Designing a minibinder against an antitoxin SocA-like Panacea domain

The target was the antitoxin SocA-like Panacea domain-containing protein from Pseudomonadota.

Target sequence, possibly a single domain of the protein: MSSKSLAVAQYILDRCHEWHDGAVTPMQLIKLVYIAHGYMLGKNGEPLLDEPVEAWKYGPVVRSVYDVVRKYQSSPVEAVGGSQRWKSGFSEDEKDVMDDVADIYGDVDGIRLSAATHKPDTPWSRTWERNGQNSFISNDLIENFYSRILNQPTHSSL

Starting sequence of the 64-residue minibinder: PPDNYSDPEVREEISYSFRQMVANGEKPSPSLVRRAKNVVEYSILVGLSDDRFYDALADYLESQ

Co-folded model of the target and the binder:
């Protein structure tokens, strides 16, 4: 159980609640945490998360976040339990990417986020095709993909 | 009243209604789209799967 992953999820949830009027579901939040990790790798060459991203049937999953928010099922996430255990805080670069992701993607449906990860040549689809379920999606694949997305005139990564 | 998503007959009714409307080229109502999202997300989070429903919903949302 990674307290950093939980703190990332809580940070993004708070920004979504602050900047968007819609509820945030578990599936949406799990995908937003993954995208933030991708933005950090793509913009800064550094991981945001300290645990591997896993390739599940319906897209990338951060296990610690899934384990805590699955109890909400399809209902809005109210809080990410255990997030307060992360005492180190976030760098300015980490806050910047989490802010950007919450702003850009924070009102996009979880199903739509999930489906975007299944498109050809994405980190998930390349991992799934080669290794199947329960495989780790390498940070190298994630970094390569998101560095290309962030170098384009639009950031339409859906 | 809110749908009981733990009831498999409720999930199948929503799945079938949504998939049939999309397959027929009809525009599902905002209420049906919301219910479809809820059923698919519920199923995923509790460890169920319905690939036809997921694919149909994902394709619909992408087209919007």
């Amino acid at each position: 159980m990674s307290s950093k992953s939980l703190a990332v999820a809580q940070y993004i949830l708070d920004r979504c609640h602050e900047w968007h009027d819609g509820a945030v579901t578990p599936m949406q939040l799990i995908k937003l945490v993954y995208i933030a990790h991708g933005y950090m790798l793509g913009k800064n060459g550094e991981p945001l998360l300290d645990e591997p991203v896993e390739a599940w049937k319906y897209g990338p999953v951060v296990r610690s976040v899934y384990d805590v928010v699955r109890k909400y099922q399809s209902s809005p996430v109210e809080a990410v339990g255990g997030s307060q255990r992360w005492k180190s805080g976030f760098s300015e670069d980490e806050k910047d990417v989490m802010d950007d992701v919450a702003d850009i993607y924070g009102d996009v449906d979880g199903i739509r986020l999930s489906a975007a990860t299944h498109k050809p040549d994405t980190p998930w689809s390349r991992t799934w095709e080669r290794n199947g379920q329960n495989s780790f999606i390498s940070n190298d694949l994630i970094e390569n993909f998101y560095s290309r997305i962030l170098n384009q005139p639009t950031h339409s990564s859906l | 009243p809110p749908d009981n998503y733990s009831d498999p007959e409720v999930r199948e009714e929503i799945s079938y209604s949504f998939r049939q409307m999309v397959a027929n080229g009809e525009k599902p109502s905002p209420s049906l789209v919301r219910r479809a999202k809820n059923v698919v997300e519920y199923s995923i989070l509790v460890g169920l799967s319905d690939d036809r429903f997921y694919d149909a919903l994902a394709d619909y949302l992408e087209s919007q």

None of these binders was made or tested; all structures and binding effects were predictions.

1. The E41Q+A58M candidate was set against the starting design, which served as the parent sequence, and its predicted binding was far inferior. In the binder's second helix, E41 had hydrogen-bonded to target T25 and rested against M27, S74 and I111. Binder A58, in the third helix, had only grazed target I111 and A115. The candidate could not be placed reliably on the target. Either the lost charge at 41 or the added bulk at 58 might have been responsible.

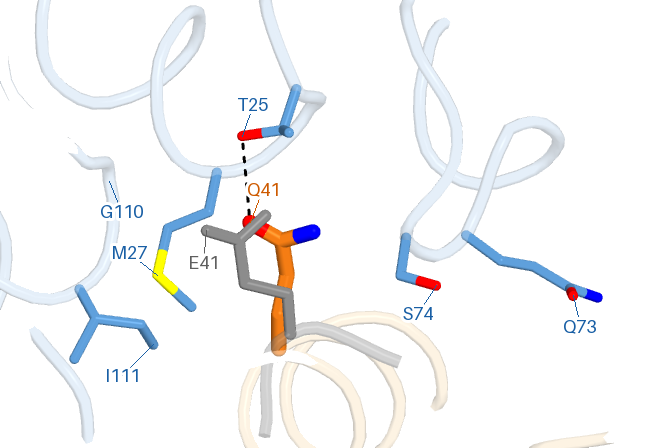
E41Q with target T25, M27, Q73, S74, G110 and I111; close-ups show the old side chain in gray, the new one in orange and target residues in blue. Throughout, dashed lines are the polar contacts of just the one model drawn; only those that persist from model to model count as bonds in the text.

2. Carrying K37I, the binder was predicted to attach much less firmly. Its K37, in the second helix, had lain against target D109 and formed a salt bridge with it. Isoleucine offered no charge for that pairing, and no dependable binding arrangement emerged. The bridge may have mattered in this particular sequence, which was kept unchanged.

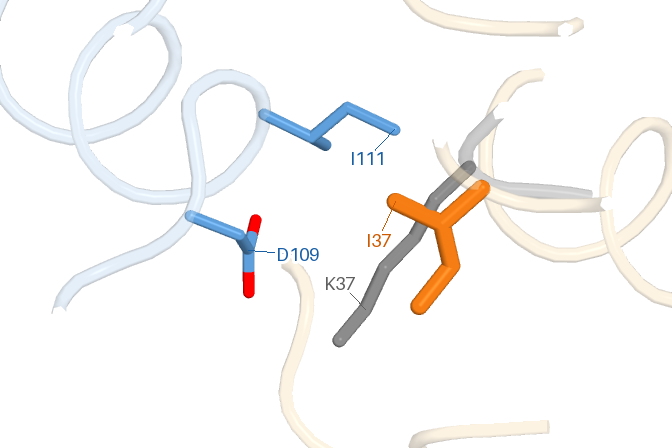
K37I beside target D109 and I111.

3. As a variant of the parent sequence, L45V+Y54G was computed to be a far weaker binder. Binder L45, in the second helix, had nestled among target P26, Y66, R70 and Q73. Binder Y54, in the third, had contacted target Y58, S114 and H118, with hydrogen bonds to S114 and the A115 backbone. No reliable complex was obtained. Both replacements shrank well-engaged side chains, and glycine also tends to destabilize helices, so either could have done the damage.

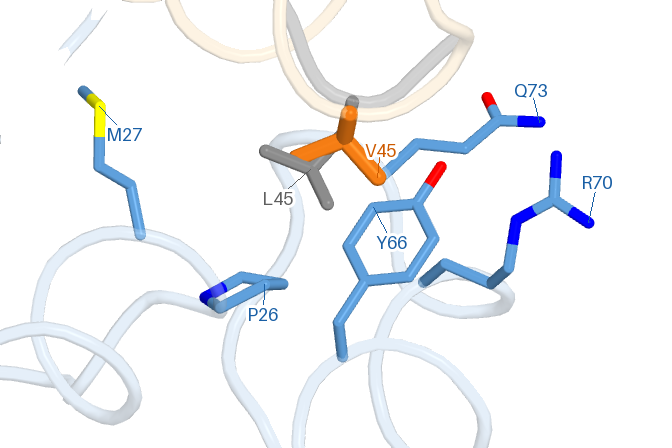
L45V among target P26, M27, Y66, R70 and Q73.

4. With E41R+S49N in place, the binder was expected to bind far worse. Its E41 had hydrogen-bonded to target T25, and its loop residue S49 had leaned on target Y58. The candidate adopted a different pose, in which R41 met target Y105, I149 and L150 and N49 had no lasting partner. A long, positive side chain may have been unsuited to the glutamate's site, although that replacement was not examined alone.

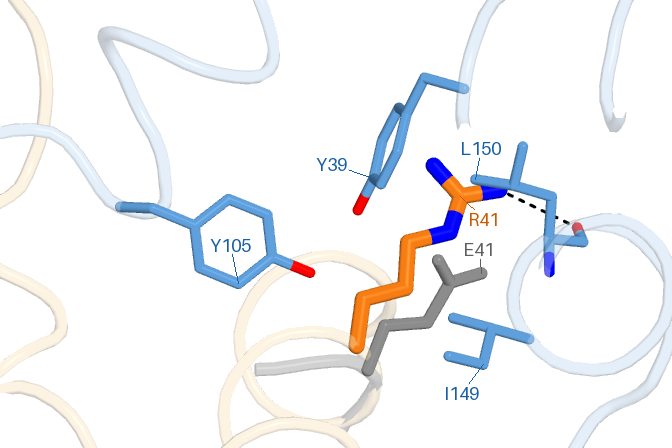
E41R with target Y39, Y105, I149 and L150, the old binder laid onto the new pose.

5. Carrying V40W+I44Y, the binder bound far worse than the parent sequence in the prediction. Along its second helix, V40 had touched target I111, while I44 had sat against target M27 and Y58. The candidate found no trustworthy placement. Large aromatic rings probably crowded a surface that compact hydrophobic side chains had fitted, though their separate effects were unknown.

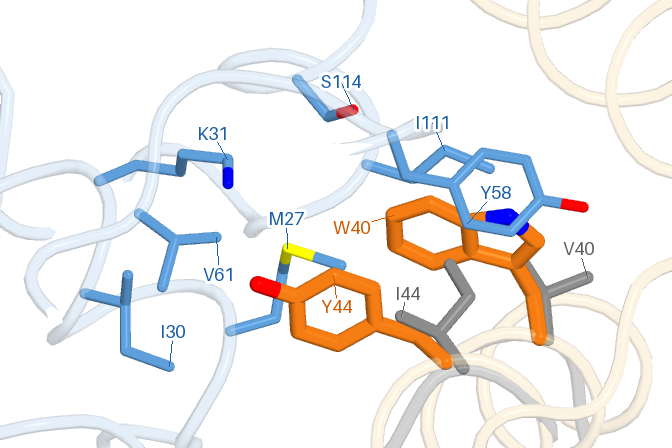
V40W+I44Y with target M27, I30, K31, Y58, V61, I111 and S114.

6. The K37E+S49M candidate was compared with the parent sequence, and its modelled binding was inferior. Binder M49 kept the serine's contact with target Y58. Binder E37 still touched target D109, but the salt bridge had given way to neighbouring negative charges. Repulsion was a reasonable explanation, without excluding a cost from methionine. The starting design remained the parent sequence.

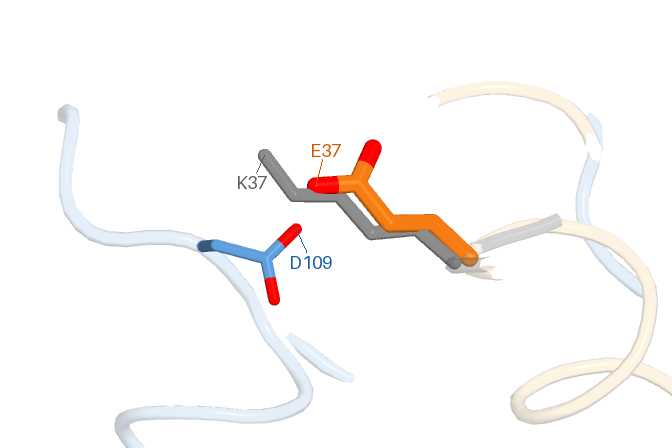
K37E next to target D109.

7. Carrying N38R+L45M, the binder was predicted to attach more firmly. In the second helix, R38 kept the hydrogen bond from its own backbone to target S74 and added bonds to the S74 backbone and the S74 and S75 side chains. Binder M45 retained the leucine's partners, reached target I30 and made a backbone hydrogen bond to target Y66. Elsewhere, binder S49 gained a hydrogen bond to target K57. The longer reach of either flexible side chain could have helped, and both were carried forward.

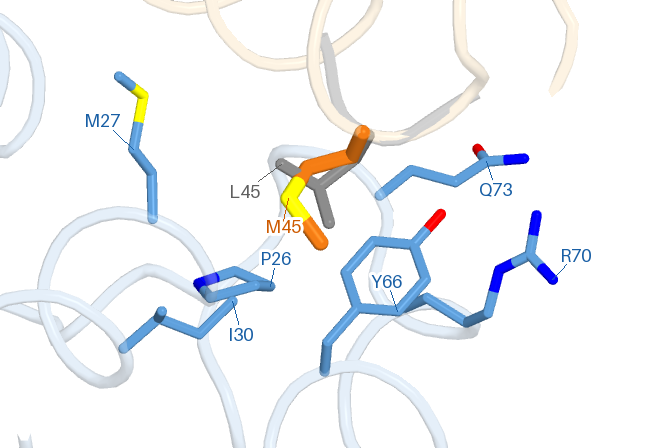
L45M among target P26, M27, I30, Y66, R70 and Q73.

8. As a variant of the new parent sequence, K37I was computed to be a stronger binder. I37 stayed against target D109 without the salt bridge. Binder E41 gained a hydrogen bond to the backbone of target G110, while binder R38 lost its bonds to the target S74 and S75 side chains. The replacement that had been so costly in candidate 2 thus helped here, perhaps because N38R+L45M had made the bridge dispensable. K37I joined the parent sequence.

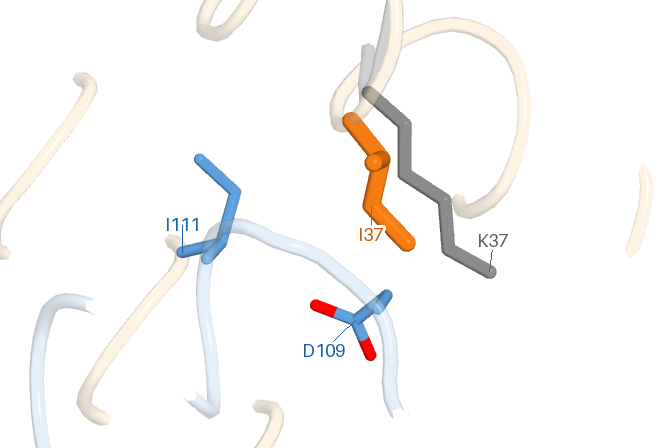
K37I with target D109 and I111.

9. With M21L in place, the binder was expected to bind far worse. Neither side chain made sustained contact with the target from this position in the first helix, yet binder Y54 lost its hydrogen bond to the backbone of target A115. A change in the binder's internal packing was possible, but direct contacts did not explain the result.

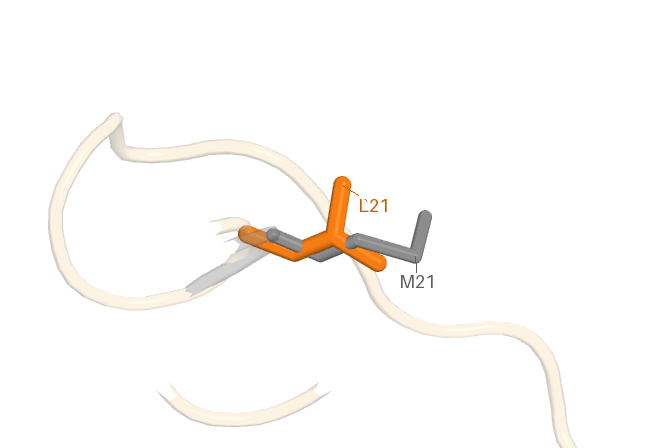
M21L, with no target residue near enough to be drawn.

10. Carrying S49Q, the binder bound far worse than the parent sequence in the model. Its S49, in the loop between the second and third helices, had hydrogen-bonded to target K57. With glutamine, no reliable complex was found. Since glutamine can also form hydrogen bonds, the reason for so large a loss was unclear.

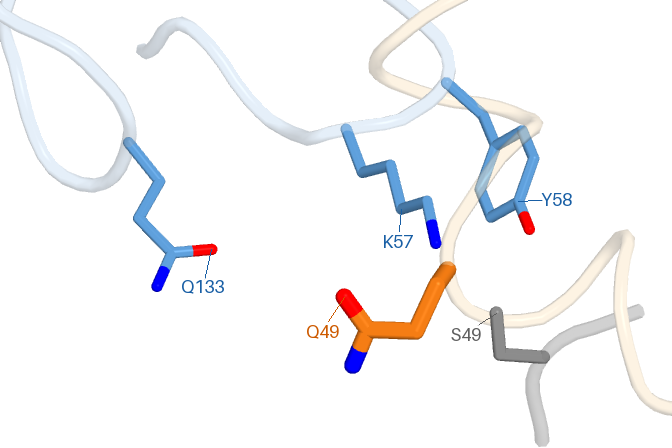
S49Q with target K57, Y58 and Q133, the candidate laid onto the earlier design's pose.

11. The D50N candidate was set against the parent sequence, and its predicted binding was practically indistinguishable. This binder loop residue only brushed target Y58, whether charged or neutral. Binder R38 gained contact with target T25, while binder S49 lost its hydrogen bond to target K57. The charge at 50 appeared unimportant, and the replacement was not kept.

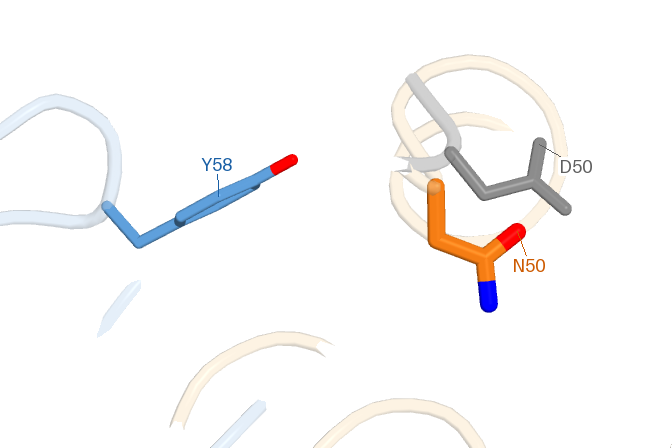
D50N near target Y58.

12. Carrying P1Q+Y42F, the binder was predicted to attach with about equal firmness. Its first residue had no persistent target partner in either form. In the second helix, F42 lay against target Q73 as tyrosine had, suggesting that the ring sufficed without its hydroxyl. Neither replacement was adopted.

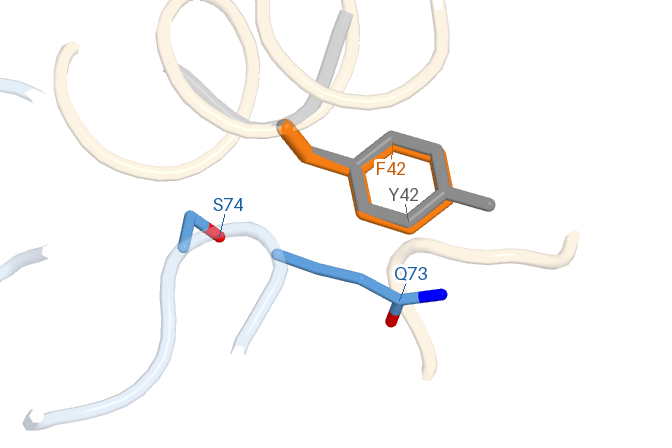
Y42F beside target Q73 and S74.

13. As a lone replacement in the parent sequence, Y42F was computed to give a roughly equally effective binder. The ring again rested on target Q73. This supported the reading that the hydroxyl contributed little, and made it unlikely that P1Q had masked an effect in candidate 12. Tyrosine was retained.

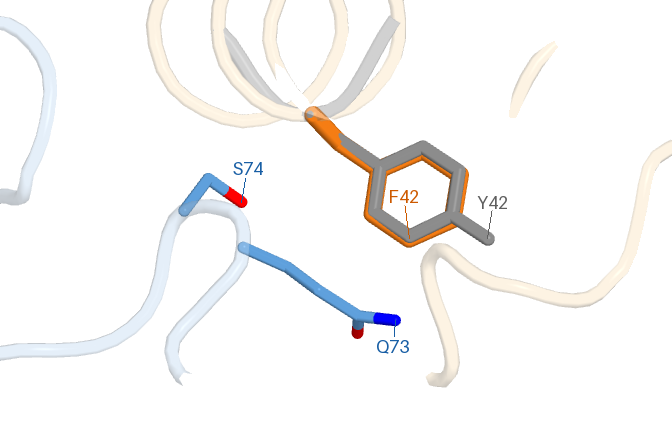
Y42F with target Q73 and S74.

14. With M45Y in place, the binder was expected to bind far worse. Tyrosine kept contact with target P26, Y66 and Q73 and hydrogen-bonded to the backbone of target M27, but lost I30 and R70. Binder E41 gained contact with target S74, while the hydrogen bonds from binder E41 and S49 to target G110 and K57, respectively, disappeared. The rigid ring seemed to fit the pocket poorly and disturb neighbouring interactions, outweighing its new bond.

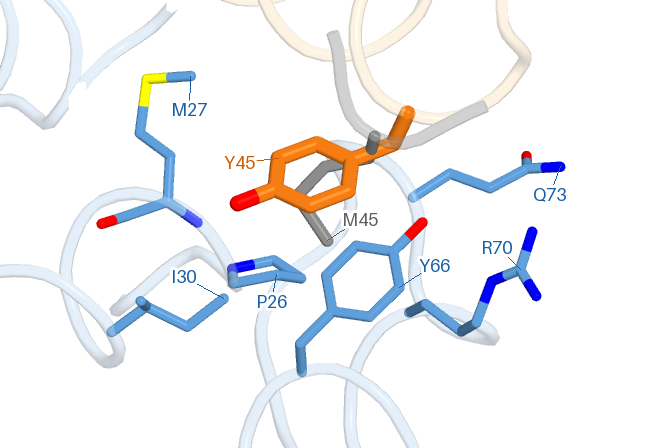
M45Y among target P26, M27, I30, Y66, R70 and Q73.

15. Carrying A23E, the binder bound much like the parent sequence in the prediction. Neither alanine nor glutamate engaged the target steadily from this site in the first helix, which probably explained why the added charge mattered so little. The replacement was not taken forward.

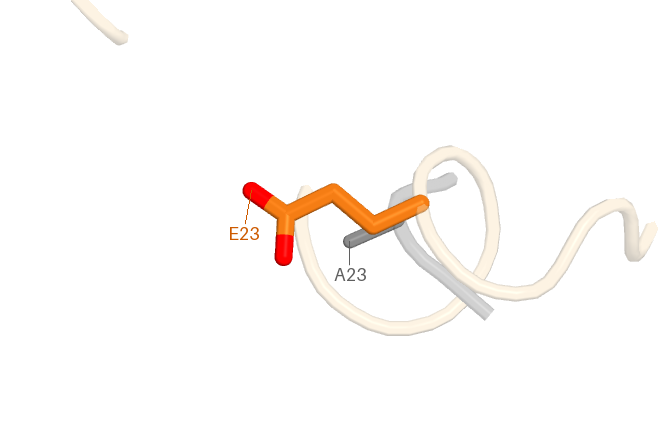
A23E, with no target residue close enough to be shown.

16. The I14V+Y42F candidate was compared with the parent sequence, and its modelled binding was essentially the same. Binder position 14, in the first helix, had no regular target contact before or after, and F42 preserved the contact with target Q73. Both conservative replacements appeared tolerated, but neither was kept.

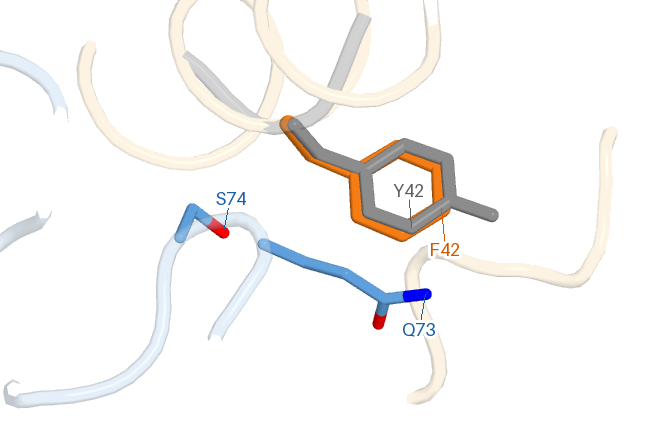
Y42F alongside target Q73 and S74.

17. Carrying K27E+M45L, the binder was predicted to attach less firmly. Its loop position 27 had no stable target partner with either charge. Leucine at 45 touched target M27 but no longer reached target I30. That agreed with a benefit from methionine in candidate 7, although the accompanying charge reversal prevented a firm attribution.

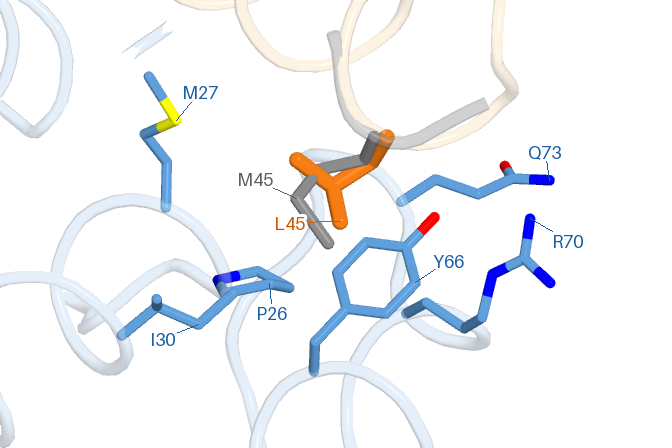
M45L among target P26, M27, I30, Y66, R70 and Q73.

18. As a variant of the parent sequence, R34K+S49Q was computed to be about as effective a binder. Position 34, in the binder's second helix, made no lasting target contact in either form, and Q49 hydrogen-bonded to target K57 as serine had. Glutamine could therefore serve here, despite candidate 10; the contacts did not reveal why R34K made the difference. The parent sequence was unchanged.

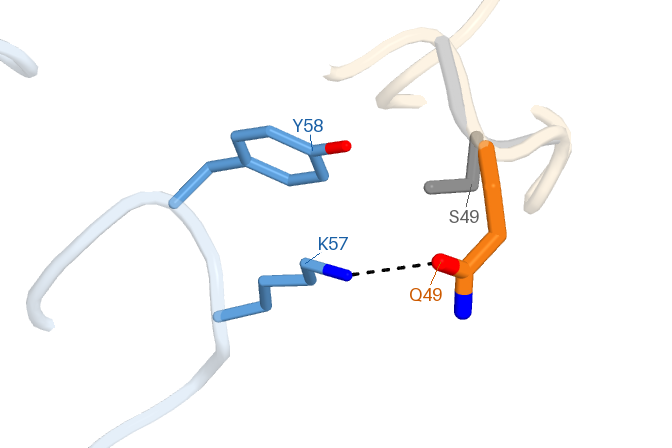
S49Q beside target K57 and Y58.

19. With Y42Q+V46Q in place, the binder was expected to bind far worse. Both original residues had pressed against target Q73 from the second helix. Binder Q42 touched and hydrogen-bonded to target Q73 and S74, and binder R38 regained a bond to S74, but binder Q46 scarcely reached Q73. The added hydrogen bonds apparently did not repay the loss of nonpolar packing, perhaps because polar groups must give up bonds to water on binding. Neither replacement could be singled out.

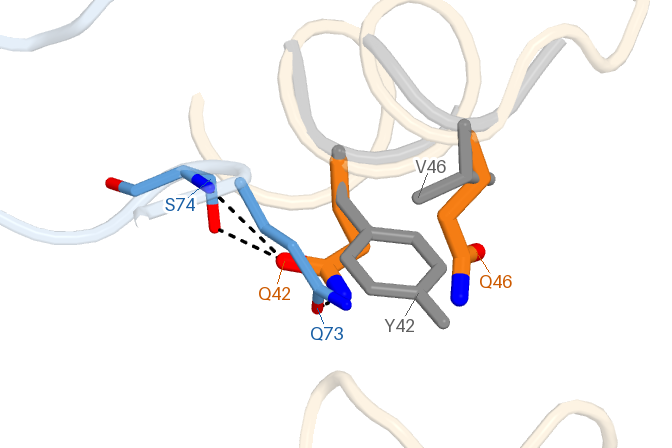
Y42Q+V46Q with target Q73 and S74.

The best design overall was candidate 8, which carried K37I+N38R+L45M. It was predicted to bind far better than the starting design, and its interface was modelled with confidence.

Final sequence: PPDNYSDPEVREEISYSFRQMVANGEKPSPSLVRRAIRVVEYSIMVGLSDDRFYDALADYLESQ

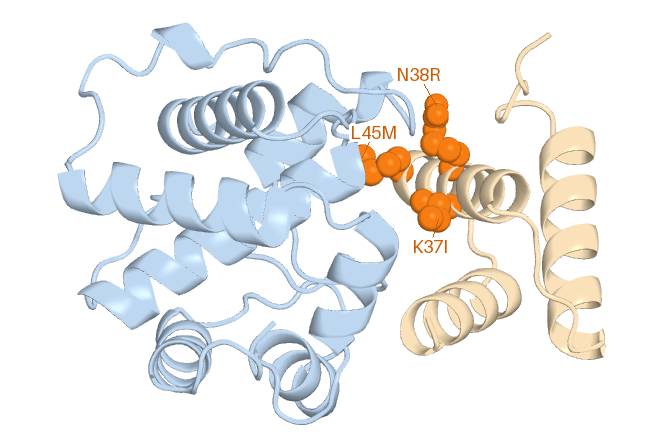
The whole final complex, with the target in pale blue, the binder in pale orange and the side chains that differ from the start as orange spheres.

The predictions favored an interface carried by the binder's second and third helices. On the second, they favored flexible, hydrophobic M45 in the pocket of target P26, I30, Y66, R70 and Q73, together with R38 against target S74. Binder E41 supplied hydrogen bonds to target T25 and G110, and compact V40 and I44 covered target I111, M27 and Y58. An aromatic ring at 42, either tyrosine or phenylalanine, joined V46 against target Q73. Isoleucine was preferred to lysine at 37 only once R38 and M45 were present.

In the following loop, serine at 49 provided a polar partner for target K57, and on the third helix the designs that fared best kept Y54 against target Y58, S114 and H118. Binder D51 and E62 formed salt bridges with target K57 and K119, and binder L57 and L61 lay against target I111, though these positions were never varied.

The predictions disfavored large aromatics at 45 or at 40 and 44 together, shrinking 45 and 54 together, and glutamines at both 42 and 46. Candidates that replaced E41 or put a negative charge beside target D109 also fared poorly, as did S49Q alone and M21L, even though position 21 lay outside the interface.